The target is a bacterial glutathione S-transferase: MKLYYAPGACSLADQIALFEAGMTFESVRVDIHTKRTASGGDFREINPKGYVPALVLDDGEIITENIAVLDWIAEQYPPLRPGGPLGRTRLIEMLAFVSTEIHHAYKPLWHGGGELEKQKARERVSDLLRFAAGQMQGDFLFGDRISSADCYLFVMLRWTGRFDIVVPETMERFYRRMEALPSVQAALAIEGLAQAA

The starting nanobody, numbered sequentially like the target, is: EVQLVESGGGLVQTGGSLRLSCTASGSISDFIFMGWYRQVPGTQYELVAGILSDGNTIYEDSVKGRFTISRDNAKNTLYLQMNSLKPEDTGMYYCAGFDRKIGKSSWGQGTQVTVSS

Here is the predicted structure of the unmutated complex.
């Protein structure tokens, strides 16, 4: 199984989720500007959209879109989603919120919007993180166990430091809790993002 | 699967020293990350000190300059040297790490450290 990723992109969520699921996989770095893979190929032959993540399964099937990859992982390892008859639906609901609201709100900050647009984007991300803080059911989004949605939210929180976004205390505590996990430290190290003492 | 077992905990007076050891049942050379965690009952785990496969170290601010993490791959052992101990260092100390070849986190069962005034 191969995960195509770029350092610090939303694909970091999939790296963490795969580690938490105890799944065996190879991480393949993609240069998002040239679309070349570390294995020497053209990434658009794997995903014509040119975006990470892309997860190549052992049978050769390819899953793209971060929501879909994170949902698939939680289906292989159910402890990564909430329990009960709506567990998968509640996971997808939160993944969709993180993707379509929080991640989307970052676009002017990444893609060169004017200063007014960037300031509005910072405020919007901050507001959405306050909403997410109100939705937390415990140490993690759905209670006392990590979900694949927590992995995605963690990456969105990592981006706040780059863009000077105000983060609520609940989200700061959640970020530190996620960062302390051995799986997260390992994922950061693989992507070359670990901090030296 | 690699099992981790902590030792070296105990009762010590303020200003004293302890050395924690974490012995693995197999090779630790494949661990991308290993660390020492502490927990006070009713609280979340706190990363006290970590060490990466390249030797880089991470310390919680309150232990910097007092605690030293190290690993000996030949002995499959992770160490935490704890100097100038304070009552607030009291807690259950756990060894943990992530082995890329197995794709799993491993946790020890913990060793109690109690610092008396």
């Amino acid at each position: 199984m191969k995960l195509y990723y770029a350092p610090g992109a939303c694909s970091l969520a999939d790296q963490i989720a795969l580690f938490e699921a105890g799944m065996t996989f190879e991480s393949v770095r993609v240069d998002i500007h040239t679309k070349r893979t570390a294995s020497g190929g053209d990434f658009r032959e794997i995903n014509p959209k040119g975006y990470v993540p892309a997860l190549v399964l052992d049978d050769g099937e390819i899953i793209t879109e971060n929501i879909a990859v994170l949902d698939w992982i939680a289906e292989q390892y159910p402890p990564l989603r909430p329990g009960g008859p709506l567990g998968r639906t509640r996971l997808i609901e939160m993944l969709a919120f993180v993707s379509t609201e929080i991640h989307h709100a970052y676009k002017p900050l990444w893609h060169g919007g004017g200063e007014l647009e960037k300031q509005k984007a910072r405020e919007r991300v901050s507001d959405l993180l306050r909403f997410a803080a109100g939705q937390m059911q415990g140490d993690f989004l759905f209670g006392d166990r990590i979900s694949s949605a927590d992995c995605y939210l963690f990456v969105m929180l990592r981006w706040t430091g780059r863009f000077d976004i105000v983060v609520p205390e609940t989200m700061e505590r959640f970020y530190r809790r996620m960062e302390a996990l051995p799986s997260v430290q390992a994922a950061l190290a693989i992507e070359g993002l670990a901090q030296a003492a | 699967e690699v099992q981790l077992v902590e030792s070296g905990g105990g009762l010590v007076q303020t200003g004293g020293s302890l050395r924690l050891s974490c012995t693995a049942s197999g090779s630790i050379s494949d661990f991308i990350f290993m660390g020492w965690y502490r927990q006070v009952p009713g609280t979340q785990y706190e990363l006290v000190a970590g060490i990466l496969s390249d030797g880089n170290t991470i310390y919680e601010d309150s232990v910097k300059g007092r605690f030293t993490i190290s690993r000996d791959n030949a002995k499959n052992t992770l160490y935490l040297q704890m100097n100038s101990l304070k009552p607030e260092d009291t807690g259950m100390y756990y060894c943990a790490g992530f082995d890329r070849k197995i794709g799993k986190s491993s946790w020890g069962q913990g060793t109690q450290v109690t610092v008396s005034s």

All structures and binding effects described here are computed estimates that await testing by experiment.

Upon substitution of F33→R in the binder's CDR1 and G97→R in CDR3, the complex is predicted to form less readily. F33 originally rests against target P182 and Q185, while G97 only grazes P182. The variant has no dependable pose, and either long, charged arginine could be a poor match for this uncharged stretch of helix. The starting design remains the current lead.

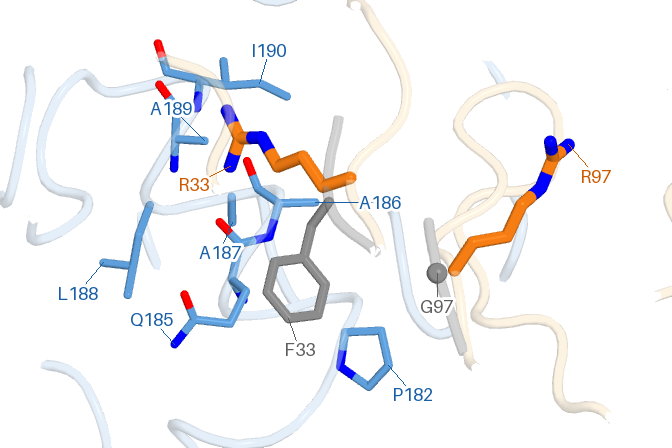
F33→R and G97→R are laid onto the earlier pose near target P182 and Q185, with old side chains in gray, new ones in orange and target residues in blue. These views use one predicted model apiece and draw its polar contacts as dashes; the text counts only contacts that most of the models share.

What happens to predicted binding with F98→S in CDR3 is that it goes down. The phenylalanine spans target F19, P182, S183 and A186, whereas the serine variant cannot be placed with confidence. A small polar side chain probably cannot cover the surface that the ring buries, and the current lead keeps F98.

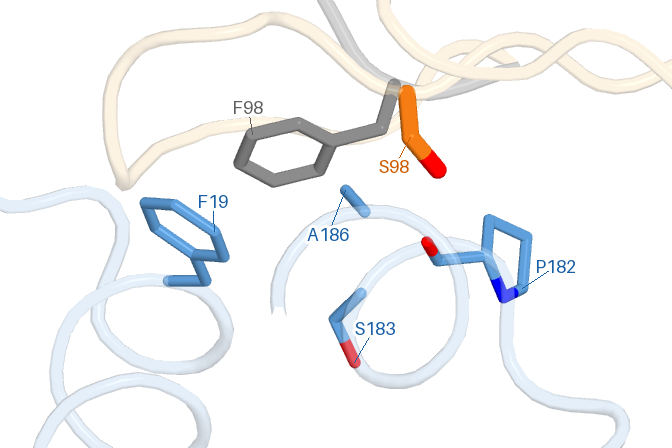
F98→S is overlaid on the earlier pose beside target F19, P182, S183 and A186.

For the variant with F98→L and G103→R, both in CDR3, computed affinity decreases. In the current lead, F98 bridges target F19 and the helix beginning at P182, and G103 lightly brushes target F19 and G22. No clear binding mode emerges after the change, which is dropped. Leucine is hydrophobic but lacks the flat ring, and arginine adds bulk and charge, so either could be responsible.

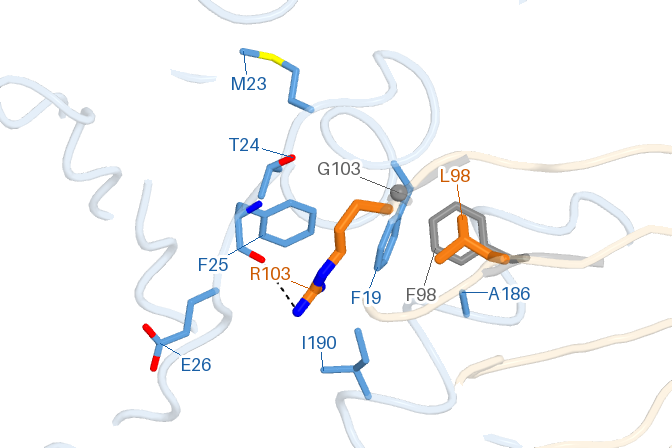
F98→L and G103→R are shown with target F19, M23 to E26, A186 and I190.

According to the structural model, A96→S at the base of CDR3 decreases binding to the target. The alanine makes only marginal contact with target P182, and the serine variant's placement is uncertain. So light a contact does not explain the loss, though a hydroxyl might disturb the base of the loop. A96 stays.

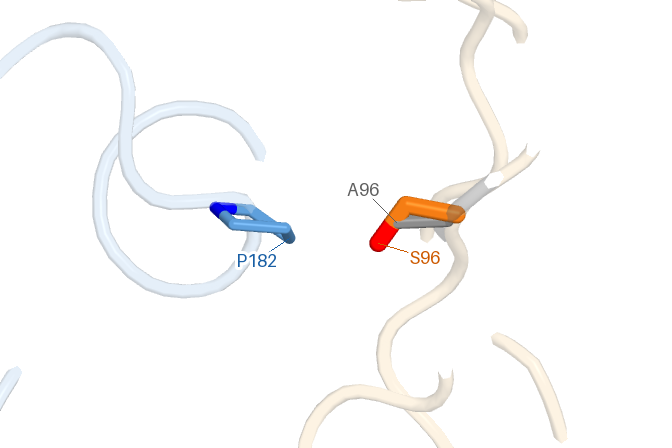
A96→S is shown next to target P182.

With R100→F installed in CDR3, the nanobody is expected to be an inferior binder. The arginine only skims target S27 and I190, and the model finds no convincing arrangement for the variant. These contacts say little about the cause, but the position may prefer a flexible polar side chain to a rigid ring. R100 is retained.

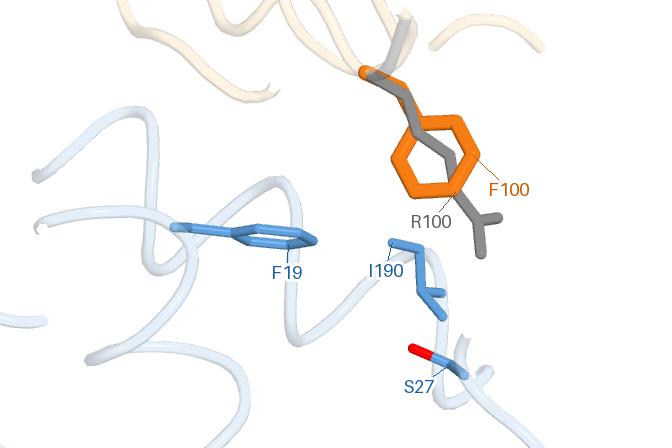
R100→F is shown among target F19, S27 and I190.

The CDR3 variant with F98→L and G103→D, modelled in complex with the target, is seemingly a weaker binder and is set aside. Without a reliable pose, nothing can be said of what replaces the ring's contacts around target F19 and P182, or the glycine's faint ones with F19 and G22. L98 has now fared poorly alongside either charge at position 103. That casts suspicion on losing the ring, although neither variant isolates the leucine.

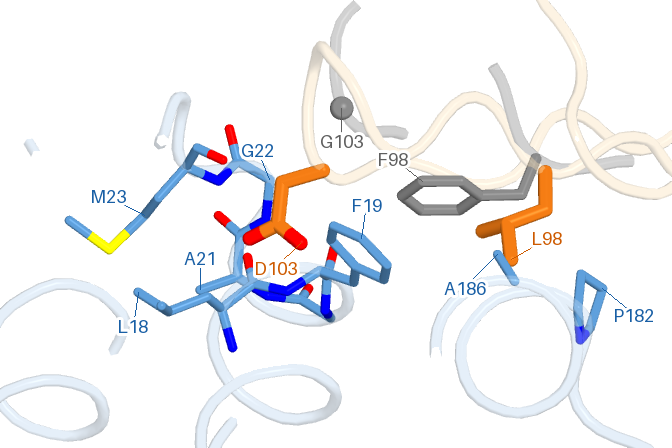
F98→L and G103→D are superimposed on the earlier pose with target L18 to M23, P182 and A186.

Upon substitution of I32→M in CDR1 and T57→V in CDR2, the modelled complex forms less readily. I32 sits against target A186 and I190, and T57 shares a backbone-to-backbone hydrogen bond with target A197; the variant's contacts are unresolved. Valine could in principle keep that bond, while flexible methionine might fit the helix less well than isoleucine, but their effects cannot be separated. Neither is kept.

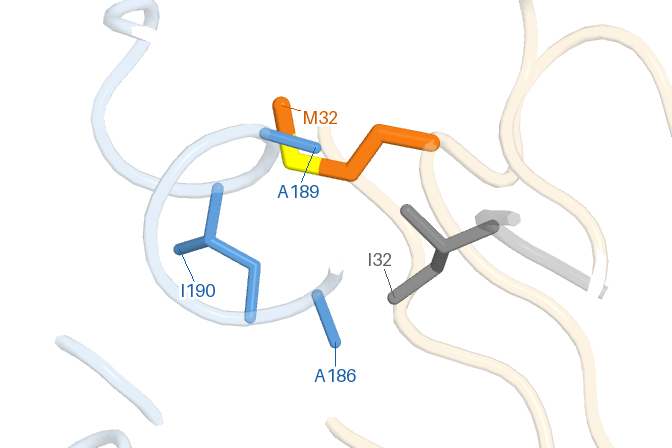
I32→M is shown facing target A186, A189 and I190.

With T57→W in CDR2, predicted binding stays about where it is. The backbone hydrogen bond to target A197 gives way to glancing contacts with Q195, A196 and A197. This end of the target chain appears to tolerate a large ring without rewarding it, so the current lead is unchanged.

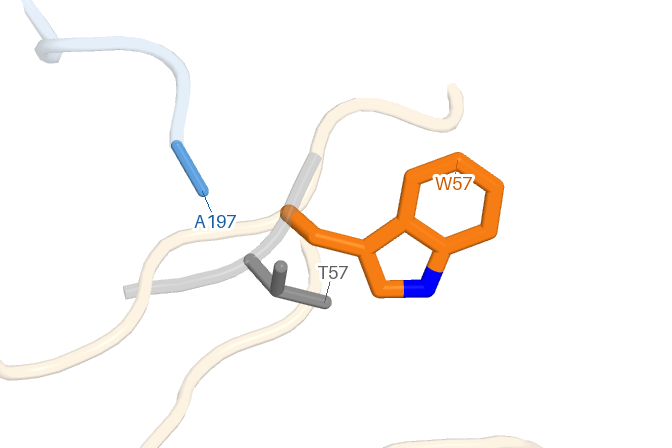
T57→W is shown beside target A197.

The computed affinity of the K104→L variant decreases. This CDR3 lysine has no persistent contact with the target, and the variant does not settle into a trustworthy pose, so contacts offer no explanation. A charged side chain may help the loop indirectly by facing solvent. The substitution is discarded.

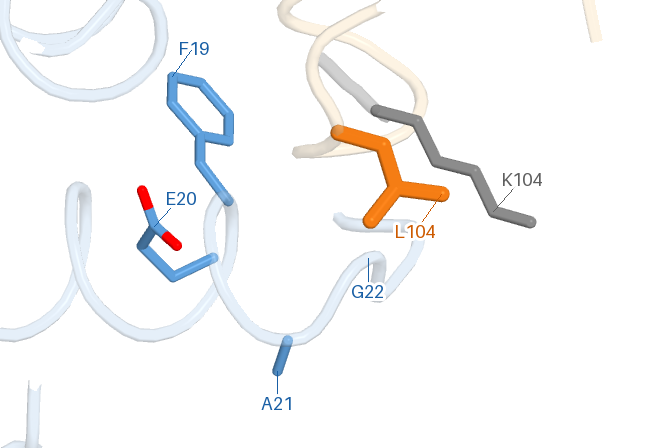
K104→L is laid onto the earlier pose near target F19 to G22.

According to the structural model, N56→M in CDR2 together with G103→Q in CDR3 increases binding. N56 has no lasting contact, whereas methionine reaches target A194 and A196. Glutamine turns the glycine's passing touch on target F19 and G22 into real packing. Both plausibly enlarge the buried surface without adding charge, so neither can take sole credit. This variant becomes the current lead.

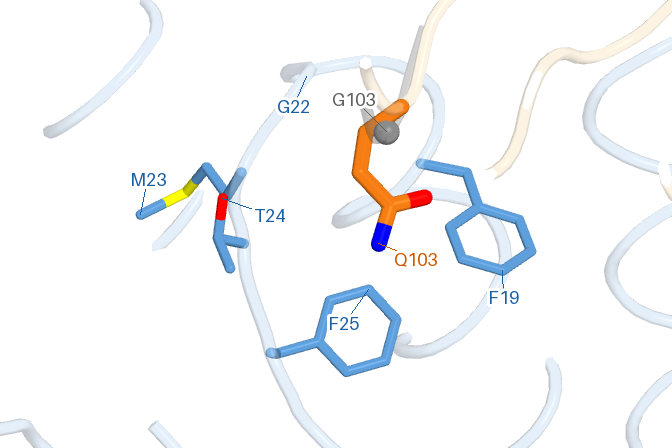
G103→Q is shown with target F19 and G22 to F25.

With F33→Y in CDR1 and S105→E in CDR3 installed, the nanobody is predicted to be a far inferior binder. Both original residues lie against target P182, with F33 also meeting Q185, and the variant has no well-defined position on the target. The fit around the proline may leave little room for an extra hydroxyl or a buried carboxylate. Both substitutions are left behind.

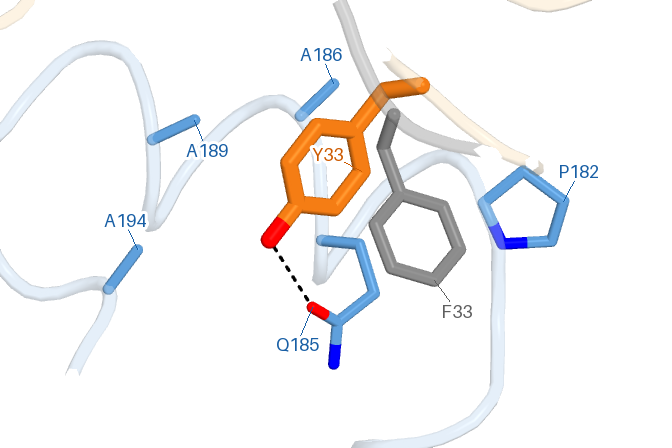
F33→Y is shown with target P182, Q185, A186, A189 and A194.

What happens to computed binding with Y59→W in CDR2 is that it goes up. Tyrosine and tryptophan both lean on target A197, so no new partner accounts for the gain. The broader indole may simply cover this terminal residue better. W59 joins the current lead.

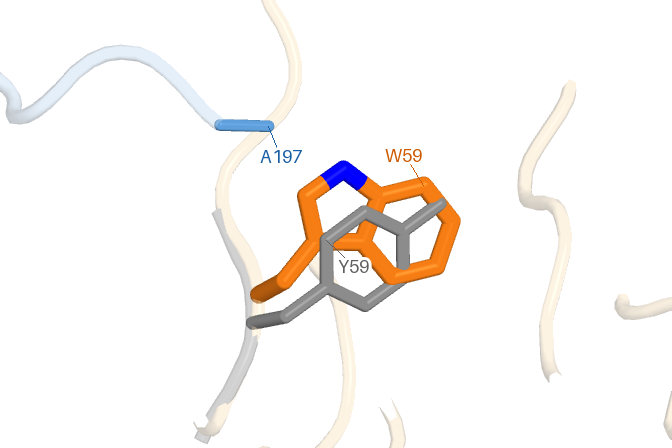
Y59→W is shown next to target A197.

The L52→I variant's predicted affinity for the target increases. This CDR2 position contacts target A189 before and after, and elsewhere binder Q103 gains a hydrogen bond to the backbone of target M23. Isoleucine has the same size as leucine but branches closer to the backbone, which may let the whole nanobody seat a little differently. I52 is carried forward.

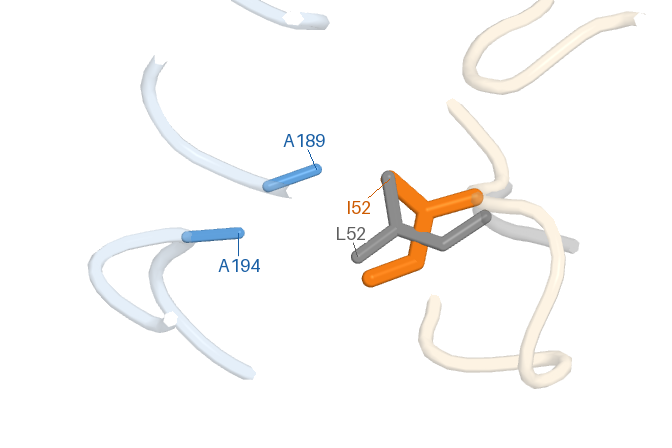
L52→I is shown with target A189 and A194.

The variant with F33→L in CDR1 and R100→N in CDR3, modelled on the target, appears to be a much weaker binder. In the current lead, F33 covers target P182 and Q185, while R100 now lies along target F19 and hydrogen-bonds to the backbone of F25. The variant yields no credible pose. Leucine gives up the aromatic face and asparagine much of the reach, so both patches may suffer, and neither substitution is adopted.

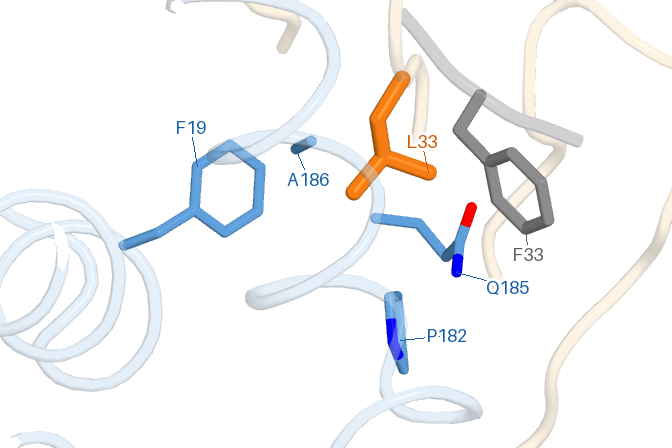
F33→L is shown among target F19, P182, Q185 and A186.

Upon substitution of I32→V in CDR1 and I58→L in CDR2, the complex is expected to form less readily. V32 still meets target A186 and I190. L58 nestles against target A194 and Q195, where I58 only brushes Q185, Q195 and A197, and binder Y37 gains contact with target P182. These contacts do not account for the decline, though the smaller valine may fill its site less completely. The current lead stands.

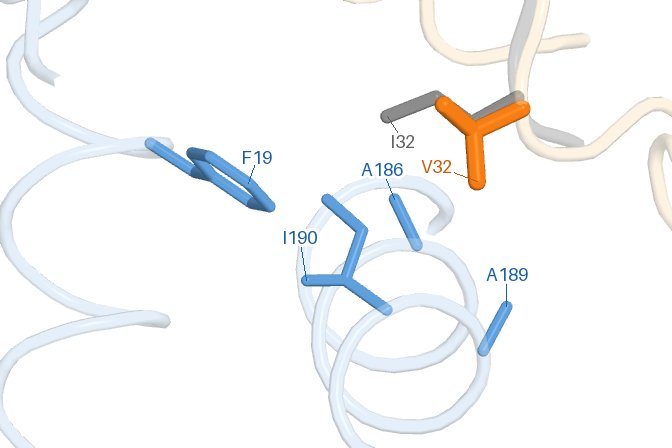
I32→V is shown with target F19, A186, A189 and I190.

According to the model, I32→F in CDR1 with M56→S in CDR2 sharply decreases binding. Beforehand, I32 fits against target A186 and I190, and M56 against target A196; afterwards the binding geometry is uncertain. The ring may crowd the helix, and serine may be too short to reach the target's tail. The pair is not taken forward.

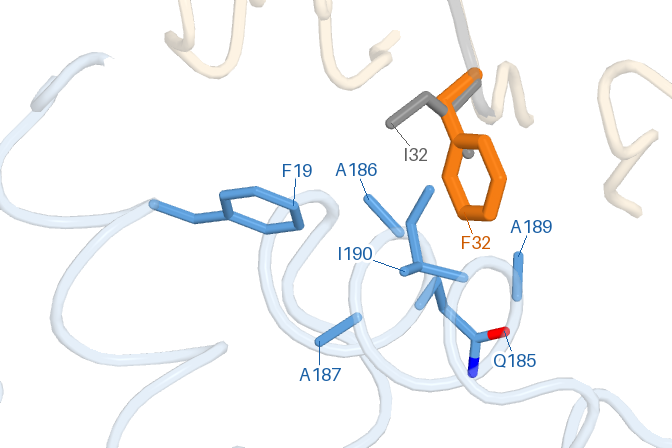
I32→F is overlaid on the earlier pose near target F19, A186, A189 and I190.

With I52→W and I58→D installed in CDR2, the nanobody is predicted to prove a markedly inferior binder. I52 normally sits on target A189, and I58 is just within reach of target Q185, Q195 and A197. The model cannot place the variant reliably. Tryptophan may be too large for a site that accepts leucine and isoleucine, and aspartate brings a charge with no evident partner. Both isoleucines remain.

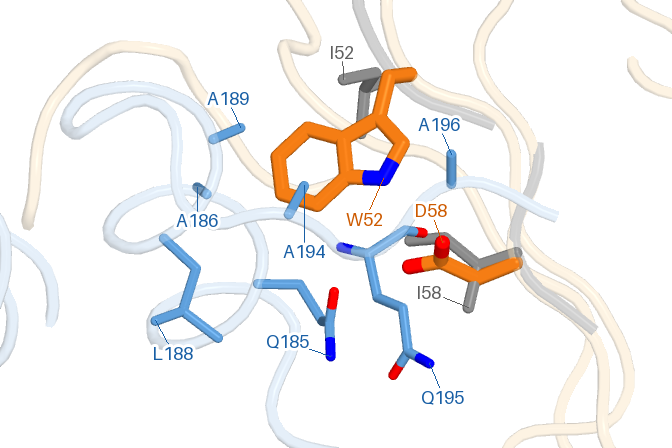
I52→W and I58→D are laid onto the earlier pose beside target Q185, A189 and A194 to A196.

The variant with F98→Y and K104→R in CDR3, modelled in complex with the target, is seemingly a stronger binder. Y98 preserves the ring's contacts with target F19, P182, S183 and A186 and adds a hydrogen bond to the F19 backbone, although binder Q103 loses its packing against F19. R104 keeps the lysine's charge and likewise has no stable target contact. The new bond is a plausible cause, but no variant separates the two substitutions. Both are kept.

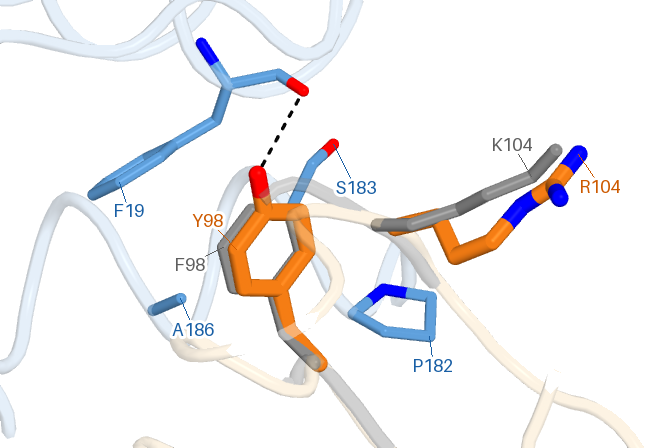
The F98→Y and K104→R variant is shown with target F19, P182, S183 and A186.

The best design overall carries L52→I, N56→M, Y59→W, F98→Y, G103→Q and K104→R. Its interface is modelled with confidence, and it is predicted to bind far better than the starting nanobody. Its sequence is: EVQLVESGGGLVQTGGSLRLSCTASGSISDFIFMGWYRQVPGTQYELVAGIISDGMTIWEDSVKGRFTISRDNAKNTLYLQMNSLKPEDTGMYYCAGYDRKIQRSSWGQGTQVTVSS

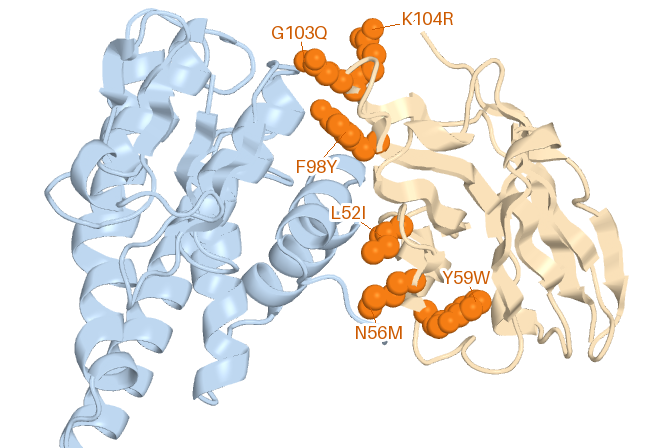
The whole final complex is shown with the target in pale blue, the binder in pale orange and the side chains that differ from the start as orange spheres.

The predictions favor a binder that covers the target helix from P182 to I190 with closely fitting, largely hydrophobic side chains. Binder position 98 does best with an aromatic ring, and tyrosine there also bonds to the backbone of target F19. Isoleucine is preferred at 52. F33 and I32 are worth preserving, with the caveat that their replacements were only tried in pairs. Binder S105 and framework W107 close in on target P182, and L47 meets target Q185. Nearby, framework Y37 hydrogen-bonds to the backbone of target A180, and Q44 to target R177 and the backbone of R173.

At the edges, the predictions favor reach. Long polar side chains suit the target loop from G22 to F25, where binder R100 bonds to the F25 backbone and Q103 to T24 and the M23 backbone. Toward the target's alanine-rich tail, the favored residues are methionine at 56 and tryptophan at 59, although W59 shows no firm contact in the final model. Position 57 tolerates tryptophan without benefit, and 104 seems best left positively charged.

The predictions argue against serine at 96 or 98, phenylalanine at 100 and leucine at 104. Less directly, the paired variants warn against adding charge around target P182 or at binder positions 58 and 103, and against placing large rings at binder positions 32 and 52.